# Reshaping an antibody against a PqqD family protein

The antibody covers a surface of this bacterial PqqD family protein where strands and loops meet helices. The strands offer exposed backbone for hydrogen bonding, while the helices present greasy side chains edged with charges. The third heavy-chain loop, CDR-H3, spans both.

Target sequence: MLMLSSTVSIKHEEENYMLFDNSNGNIYKINEVSHKILSLCDGENSNENIILSLTNEFDVAKADVKKDFNDLIKILLNKQYIYDNDN

Starting antibody: VH: EVQLVESGGGVVQPGRSLRLSCAASGFTFSDYEMHWVRQAPGKGLEWVAVISWSGKNKYYADSVKGRFTISRDNSKSTLYLQMNNLRAEDTAVYYCAREYQSENFPSLDAFFVLEYWGQGTLVTVSS VL: QSVLTQPPSVSAAPGQKVTISCSGSSSNGRLKNVSWYQQLPGTAPKLLIYDDDERPSGIPDRFSGSKSGTSATLGITGLQTGDEADYYCGTHGGGFTRVVFGGGTKLTVL

The predicted pose of the binder on its target:
Amino acid sequence: MLMLSSTVSIKHEEENYMLFDNSNGNIYKINEVSHKILSLCDGENSNENIILSLTNEFDVAKADVKKDFNDLIKILLNKQYIYDNDN
Amino acid sequence: EVQLVESGGGVVQPGRSLRLSCAASGFTFSDYEMHWVRQAPGKGLEWVAVISWSGKNKYYADSVKGRFTISRDNSKSTLYLQMNNLRAEDTAVYYCAREYQSENFPSLDAFFVLEYWGQGTLVTVSS
Amino acid sequence: QSVLTQPPSVSAAPGQKVTISCSGSSSNGRLKNVSWYQQLPGTAPKLLIYDDDERPSGIPDRFSGSKSGTSATLGITGLQTGDEADYYCGTHGGGFTRVVFGGGTKLTVL
């Protein structure tokens, strides 16, 4: 199951959610959907459960959410901002 | 096609005011953070100000704080810079710039990536 | 305070490779996300590189970026006479509410 890396912090400032990479100093703006995904990366949610939560909260088609979720997870894994604790 | 067209530059005496405009087209203006960046003749780029998509949050370089006001009219797709109490050191070409924003459903975007720039408008402050 | 230092000029022959450095000068800061801009003579700046090493659509892969610690580098391979321009790095200033640019580097293709 996906877990948020201890090297990143998430904050809400003004109109933006932000992800801070404490290992290299980089800062990213994340949208509400990305913030929701990261909030569920706690080692206790399956990918399917996260996708269902997104389809319910944002009222979008499951196939569209699944593709967009997988695309973001690939980026986050490559940046080491999340990891899979099953490996 | 994304276009940004600055206007309102000219020659003014120190202590006077000017208002710059940036007309935006080819995108949904109200979705984007917008910036002003200036360049004195023969010099480098200097960031001036940013305004959030909603117009609620505004930030300024120390060199212009208290004298310049950034604003926007989302219904007219127009960005503004009100420049008061102009000084000789404010002489520059002024560019408006659109901050990058991905259109992905979930997004992870670096801040302050200035993707599109106008061609600039010249402000000359001299006696 | 973040201050970005670039060499004032670099030069190389057509077909060669050049690198342009961008260094932070503050006491304890790492460079945050770095962008690179090209300004051809008489034109507005154009984005070349963002998020340290990403290329926007339409920028050829002979332009590359990297960042480590307090230093970032723009690499240009296969130099062409049309690459003669000023090049600027940019990053966050203090906090995340300000932008700072380097002083610029003039590239001459000899």

All structures and binding outcomes here are computed predictions, not measurements. Each trial mutates the parent, meaning the best design so far. Antibody residues are marked heavy or light and numbered sequentially along each chain; unmarked residues belong to the target.

## Trial 1: heavy W53K + heavy S54Y + heavy P106S

What happens when CDR-H2 changes and CDR-H3 gives up a proline?

Result: The design outperforms the parent in silico, and all three mutations carry forward. Heavy S106 keeps proline's contacts with V33 and L72, loses S34 and I37, and hydrogen-bonds to the D68 backbone. Heavy 53 and 54 let go of E15. Added loop flexibility may help, but no mutation can take sole credit.

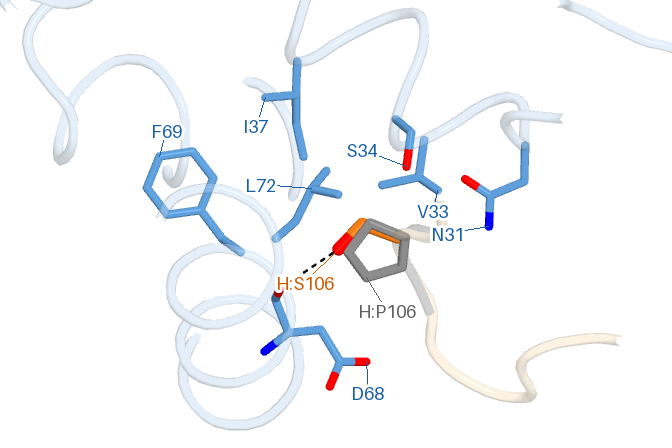
Heavy P106S near V33, D68 and L72, with the old side chain gray, the new one orange and target residues blue. In every panel, a dashed line is a polar contact in that particular model; the discussion ignores those that don't recur across predictions.

## Trial 2: heavy K56R + heavy F111Y + light D51H

How do these swaps play out along the strands and nearby loop?

Result: Predicted affinity decreases sharply. Heavy R56 gains a salt bridge to E15, but heavy Y111 loses phenylalanine's contacts with I27 and Y28. Light H51 forfeits both the Y28 hydrogen bond and the K79 salt bridge, plausibly an expensive loss.

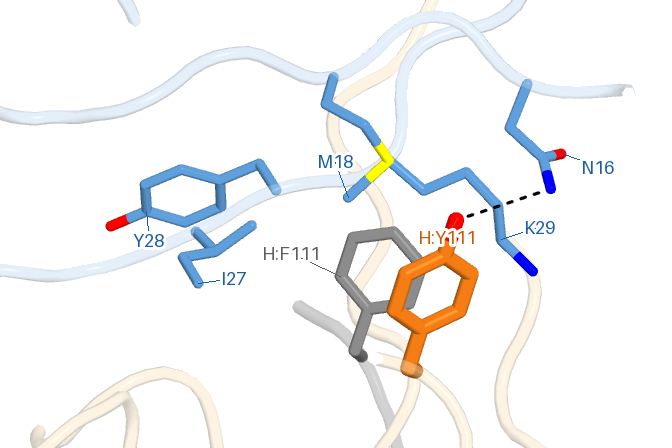
Heavy F111Y beside M18, I27, Y28 and K29.

## Trial 3: heavy S106A

What does removing one hydroxyl do?

Result: The variant is predicted to bind more tightly and becomes the parent. Alanine gives up the D68 hydrogen bond and the V33 contact, keeping only L72. Contacts alone don't explain the gain, though a small nonpolar group may be easier to bury beside leucine than a hydroxyl.

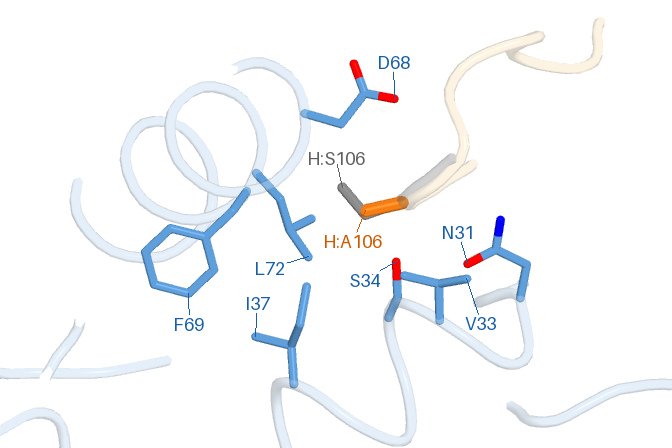
Heavy S106A near V33, D68 and L72.

## Trial 4: heavy A110P

How does a rigid ring fare against Y28?

Result: Predicted affinity is essentially unchanged, so the parent stays. Proline rests against Y28 just as alanine does, suggesting that either compact nonpolar residue serves here.

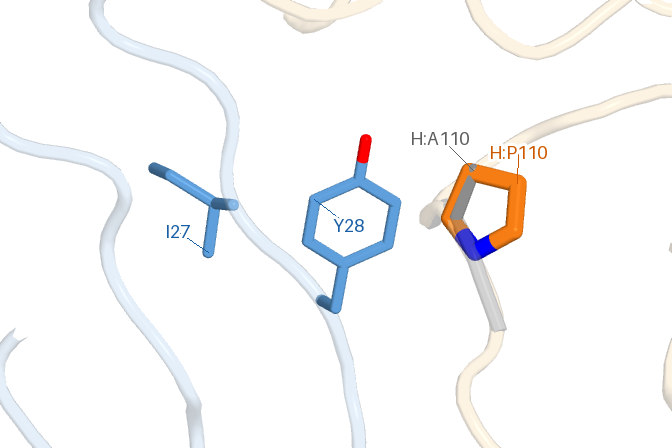
Heavy A110P beside I27 and Y28.

## Trial 5: heavy D109R + light D52E + light H92R

What follows from adding two arginines and lengthening an acid?

Result: The design ranks far worse, and its placement on the target is too uncertain to read contacts. In the parent, heavy D109 pairs its backbone with K29, light D52 hydrogen-bonds to N26, and light H92 touches I27. Extra positive charge near K29 could be unwelcome, but that is conjecture.

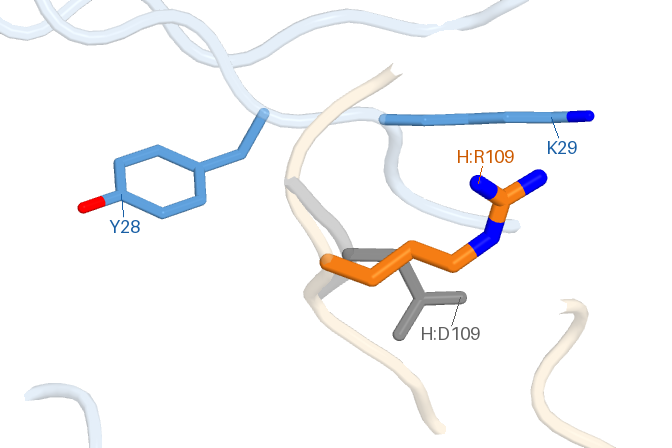
Heavy D109R with Y28 and K29.

## Trial 6: heavy L108F + light K32Y + light D51E

What do larger side chains do here?

Result: The design performs about as well in silico, and the parent is kept. Heavy F108 retains leucine's contacts and reaches L72, I75, L76 and Y81. Light Y32 moves from I27 to G25, while light E51 keeps the K79 salt bridge but loses Y28. Other light-chain hydrogen bonds disappear, perhaps offsetting the fuller pocket.

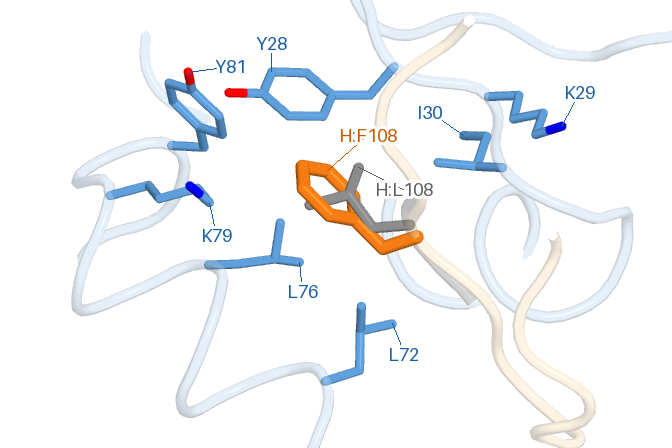
Heavy L108F among Y28, I30, L72, L76, K79 and Y81.

## Trial 7: heavy A106T + light N33R + light D52E

How does threonine fare alongside two changes facing N26?

Result: Predicted binding is much weaker. Heavy T106 adds a hydrogen bond to the D68 backbone. However, light R33 trades asparagine's bonds with N26 and I27 for a contact with Y28, and light E52 loses N26. Short polar side chains probably fit this network better.

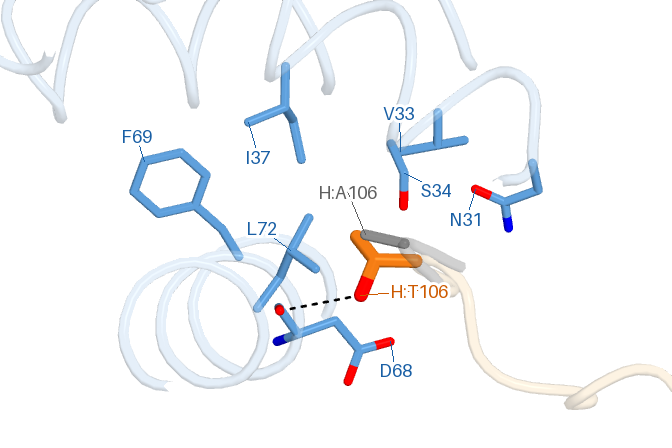
Heavy A106T near D68 and L72.

## Trial 8: heavy F105Y + heavy S107A + heavy D109T

What comes of rearranging hydroxyls along CDR-H3?

Result: The combination is expected to hurt considerably. Heavy Y105 adds contacts with D64 and V65, and heavy T109 preserves the backbone pairing with K29. Heavy A107, lacking serine's hydroxyl, loses its hydrogen bonds to N31, a possible cause of the decline.

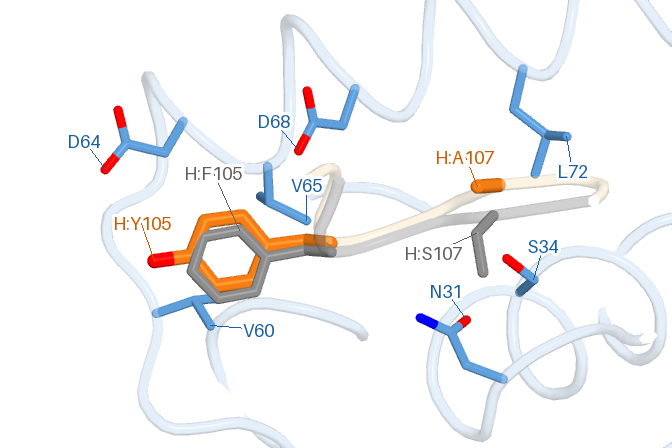
Heavy F105Y + heavy S107A near N31, S34, V60 and D68.

## Trial 9: heavy S107L + heavy L108I + heavy A110S

How does the middle of CDR-H3 respond to new shapes and polarity?

Result: It underperforms badly in silico. Heavy L107 no longer bonds to N31, heavy I108 loses L19 and K79, and heavy S110 only grazes Y28. Neighboring heavy F105 and heavy A106 also shed helix contacts, suggesting a poorly seated loop.

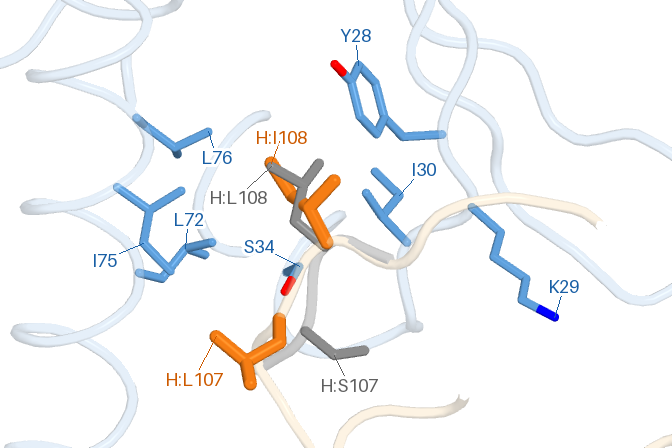
Heavy L108I + heavy S107L near Y28, I30 and S34.

## Trial 10: heavy Y59K + heavy F111Q + light L31S

What happens when three bulky residues become more polar?

Result: Predicted affinity falls steeply. Heavy K59 loses tyrosine's hydrogen bond to E14. Heavy Q111 gains a backbone bond with I27 but loses Y28, and its amide may suit greasy M18 and I27 poorly. Light 31 remains peripheral.

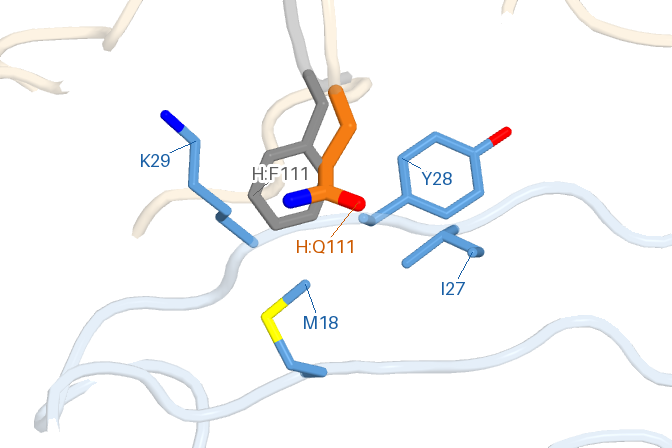
Heavy F111Q beside M18, I27, Y28 and K29.

## Trial 11: heavy K56E + heavy Y59R + heavy D109E

How do these charges sit against the target's own?

Result: The variant ranks much worse. Heavy R59 turns a hydrogen bond with E14 into a salt bridge, and heavy E109 keeps the K29 backbone pairing. Heavy E56, though, replaces a lysine with an acid close to E15, and repulsion may outweigh the gains.

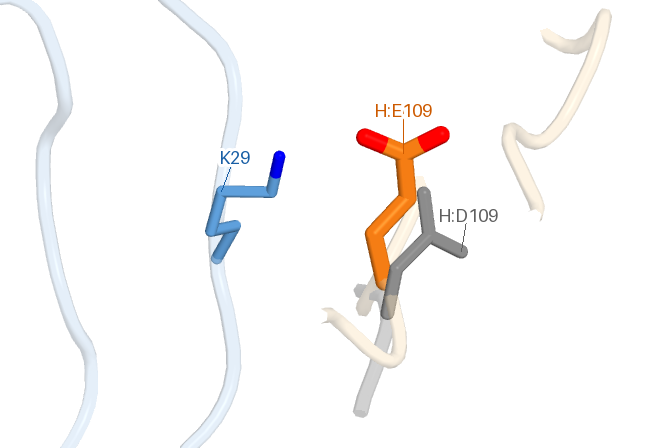
Heavy D109E beside K29.

## Trial 12: heavy N57I + heavy A106E + light R30N

What does a glutamate do among the helices, with changes at both flanks?

Result: The design is predicted to bind far more weakly. Heavy E106 hydrogen-bonds to N31 and S34 but sits near like-charged D68, and heavy S107 loses N31, as if displaced. Heavy I57 gains contact with E15, while light N30 drops arginine's bonds to the N22 and S23 backbone.

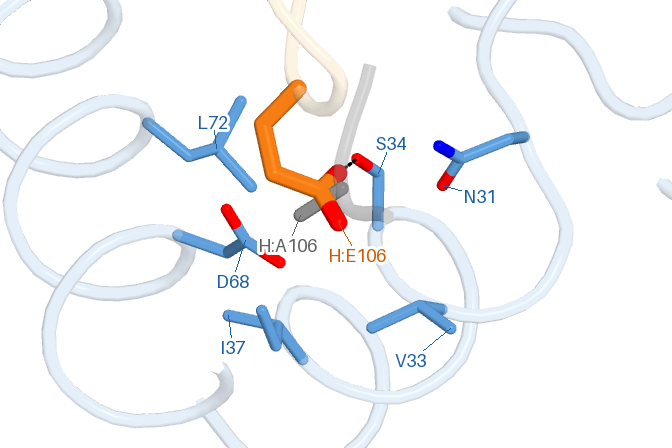
Heavy A106E near N31, S34, D68 and L72.

## Trial 13: heavy F111L + light K32G + light H92Y

What comes of reshaping three residues around I27?

Result: Predicted affinity increases, making this the new parent. Heavy L111 loses Y28, keeps M18, I27 and K29, and gains a backbone bond with I27. Light G32 vacates I27, light Y92 keeps touching it, and heavy E33 gains a salt bridge to K29. Heavy Q111 forms the same backbone bond in trial 10, so that bond alone is no guarantee; a better overall nonpolar fit may matter.

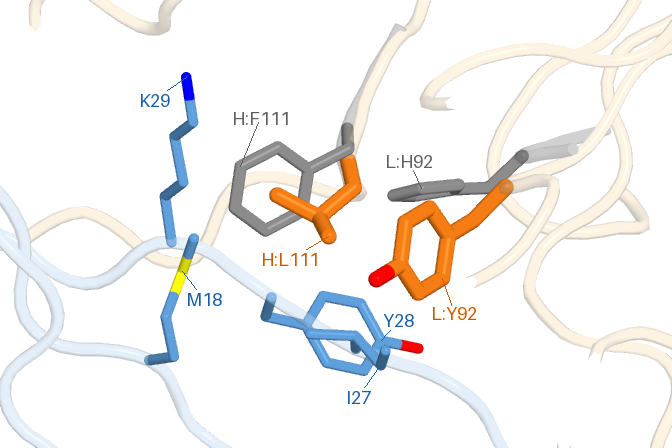
Heavy F111L + light H92Y around M18, I27, Y28 and K29.

## Trial 14: heavy S52G + heavy E99D + heavy L108T

What is the effect of shortening three side chains?

Result: The design underperforms by a wide margin in silico. Heavy G52 loses the E15 hydrogen bond, and heavy D99 loses the K29 salt bridge. Heavy T108 keeps I30 but not Y28 or K79. Each seems too short for its former partners.

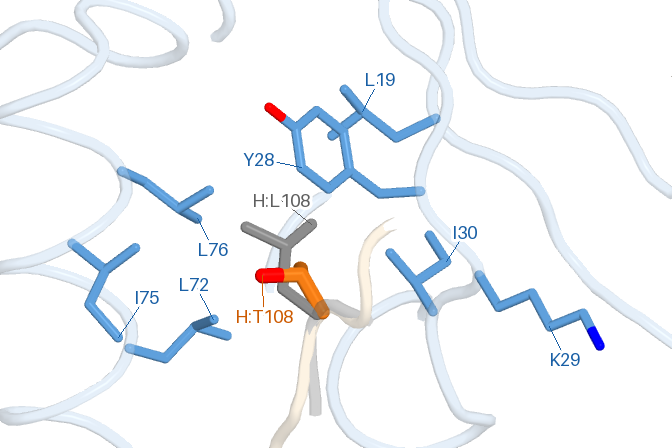
Heavy L108T near Y28, K29 and I30.

## Trial 15: heavy F105Y + heavy S107D + light G32N

How does the interface take extra polar groups?

Result: These mutations are expected to hurt binding greatly. Heavy Y105 gains a backbone bond to D68 but leaves V33, F58 and V65, and heavy D107 loses N31. Light N32 adds a bond to the G25 backbone. As in trial 8, heavy 105 and 107 change together, so their effects can't be separated.

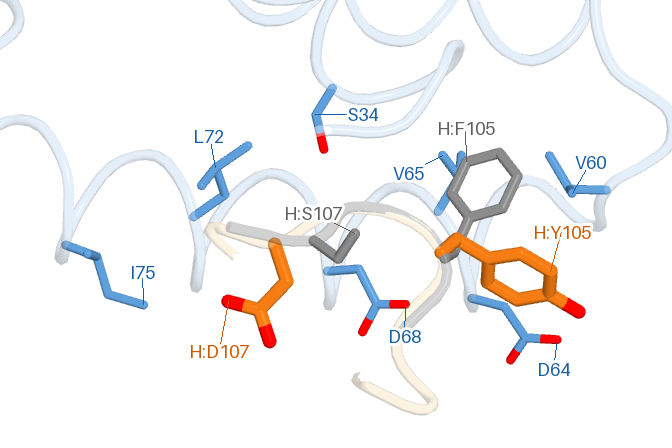
Heavy F105Y + heavy S107D near S34, V60, D64 and D68.

## Trial 16: heavy N104H + heavy L108Q + light L31F

What happens with an amide in the pocket and rings at the rim?

Result: Predicted affinity drops substantially. Heavy 104 and light 31 only skim the target before and after. Heavy Q108 keeps Y28 and I30 but loses K79. That small contact change explains little, though burying a polar amide could be costly.

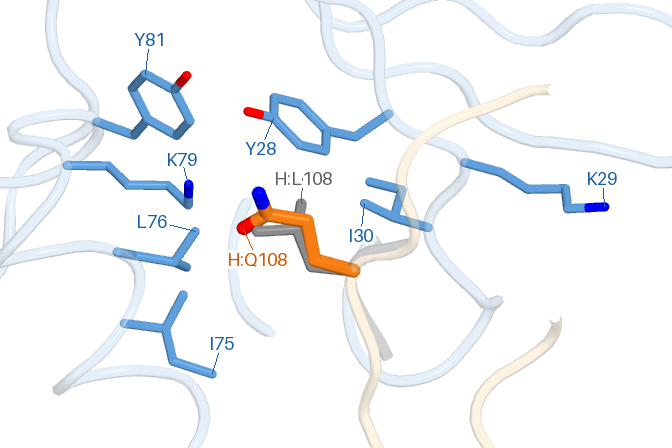
Heavy L108Q among Y28, I30 and K79.

## Trial 17: heavy N104D + light R30H + light D51W

What follows when rings replace two light-chain charges and CDR-H3 gains an acid?

Result: The design ranks far below the parent. Light H30 loses the N22 backbone bond and the G25 contact. Light W51 still touches Y28 but gives up its hydrogen bond and the K79 salt bridge, likely a costly exchange. Heavy D104 stays marginal.

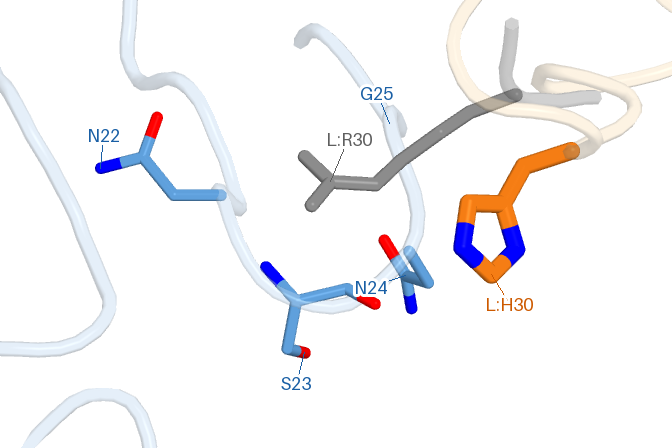
Light R30H beside N22, S23, N24 and G25.

## The final design

The best design comes from trial 13 and ranks far better than the start, with a confidently predicted interface. It carries heavy W53K + heavy S54Y + heavy P106A + heavy F111L + light K32G + light H92Y.

Final antibody: VH: EVQLVESGGGVVQPGRSLRLSCAASGFTFSDYEMHWVRQAPGKGLEWVAVISKYGKNKYYADSVKGRFTISRDNSKSTLYLQMNNLRAEDTAVYYCAREYQSENFASLDALFVLEYWGQGTLVTVSS VL: QSVLTQPPSVSAAPGQKVTISCSGSSSNGRLGNVSWYQQLPGTAPKLLIYDDDERPSGIPDRFSGSKSGTSATLGITGLQTGDEADYYCGTYGGGFTRVVFGGGTKLTVL

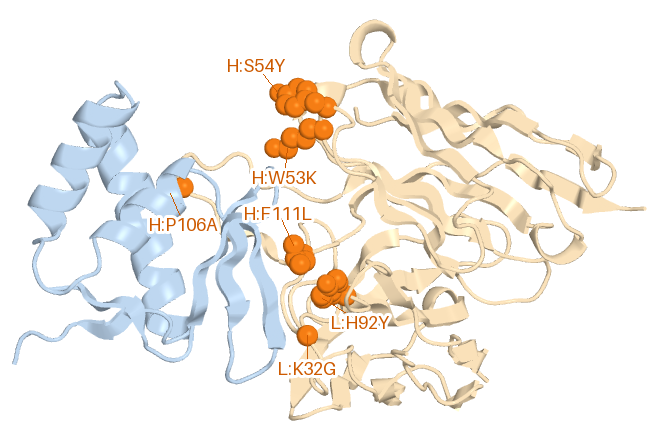
The final complex, with the target pale blue, the antibody pale orange and side chains that differ from the start as orange spheres.

## What this target wants

The predictions favor a CDR-H3 that combines nonpolar packing with backbone pairing. Heavy F105 lies against V33, F58 and V60, a small heavy A106 meets L72, and heavy S107 hydrogen-bonds to N31 and S34. Heavy 108 suits leucine, or possibly phenylalanine, beside Y28 and I30, and heavy 110 accepts alanine or proline. Heavy D109 and heavy L111 pair with the backbone of K29 and I27, with light Y92 also covering I27.

Around this core, the models favor well-placed polar partners: heavy E33 and heavy E99 for K29, an acid at light 51 for K79, and light N33 and light D52 for N26. Heavy S52 and heavy Y59 hold E15 and E14, while light R30 reaches the N22 backbone.

The predictions argue against acids beside E15 or D68, polar residues at heavy 108 or heavy 111, and replacing heavy S107. These warnings are inferred from combined mutations; the only gain traced to a single change is serine to alanine at heavy 106.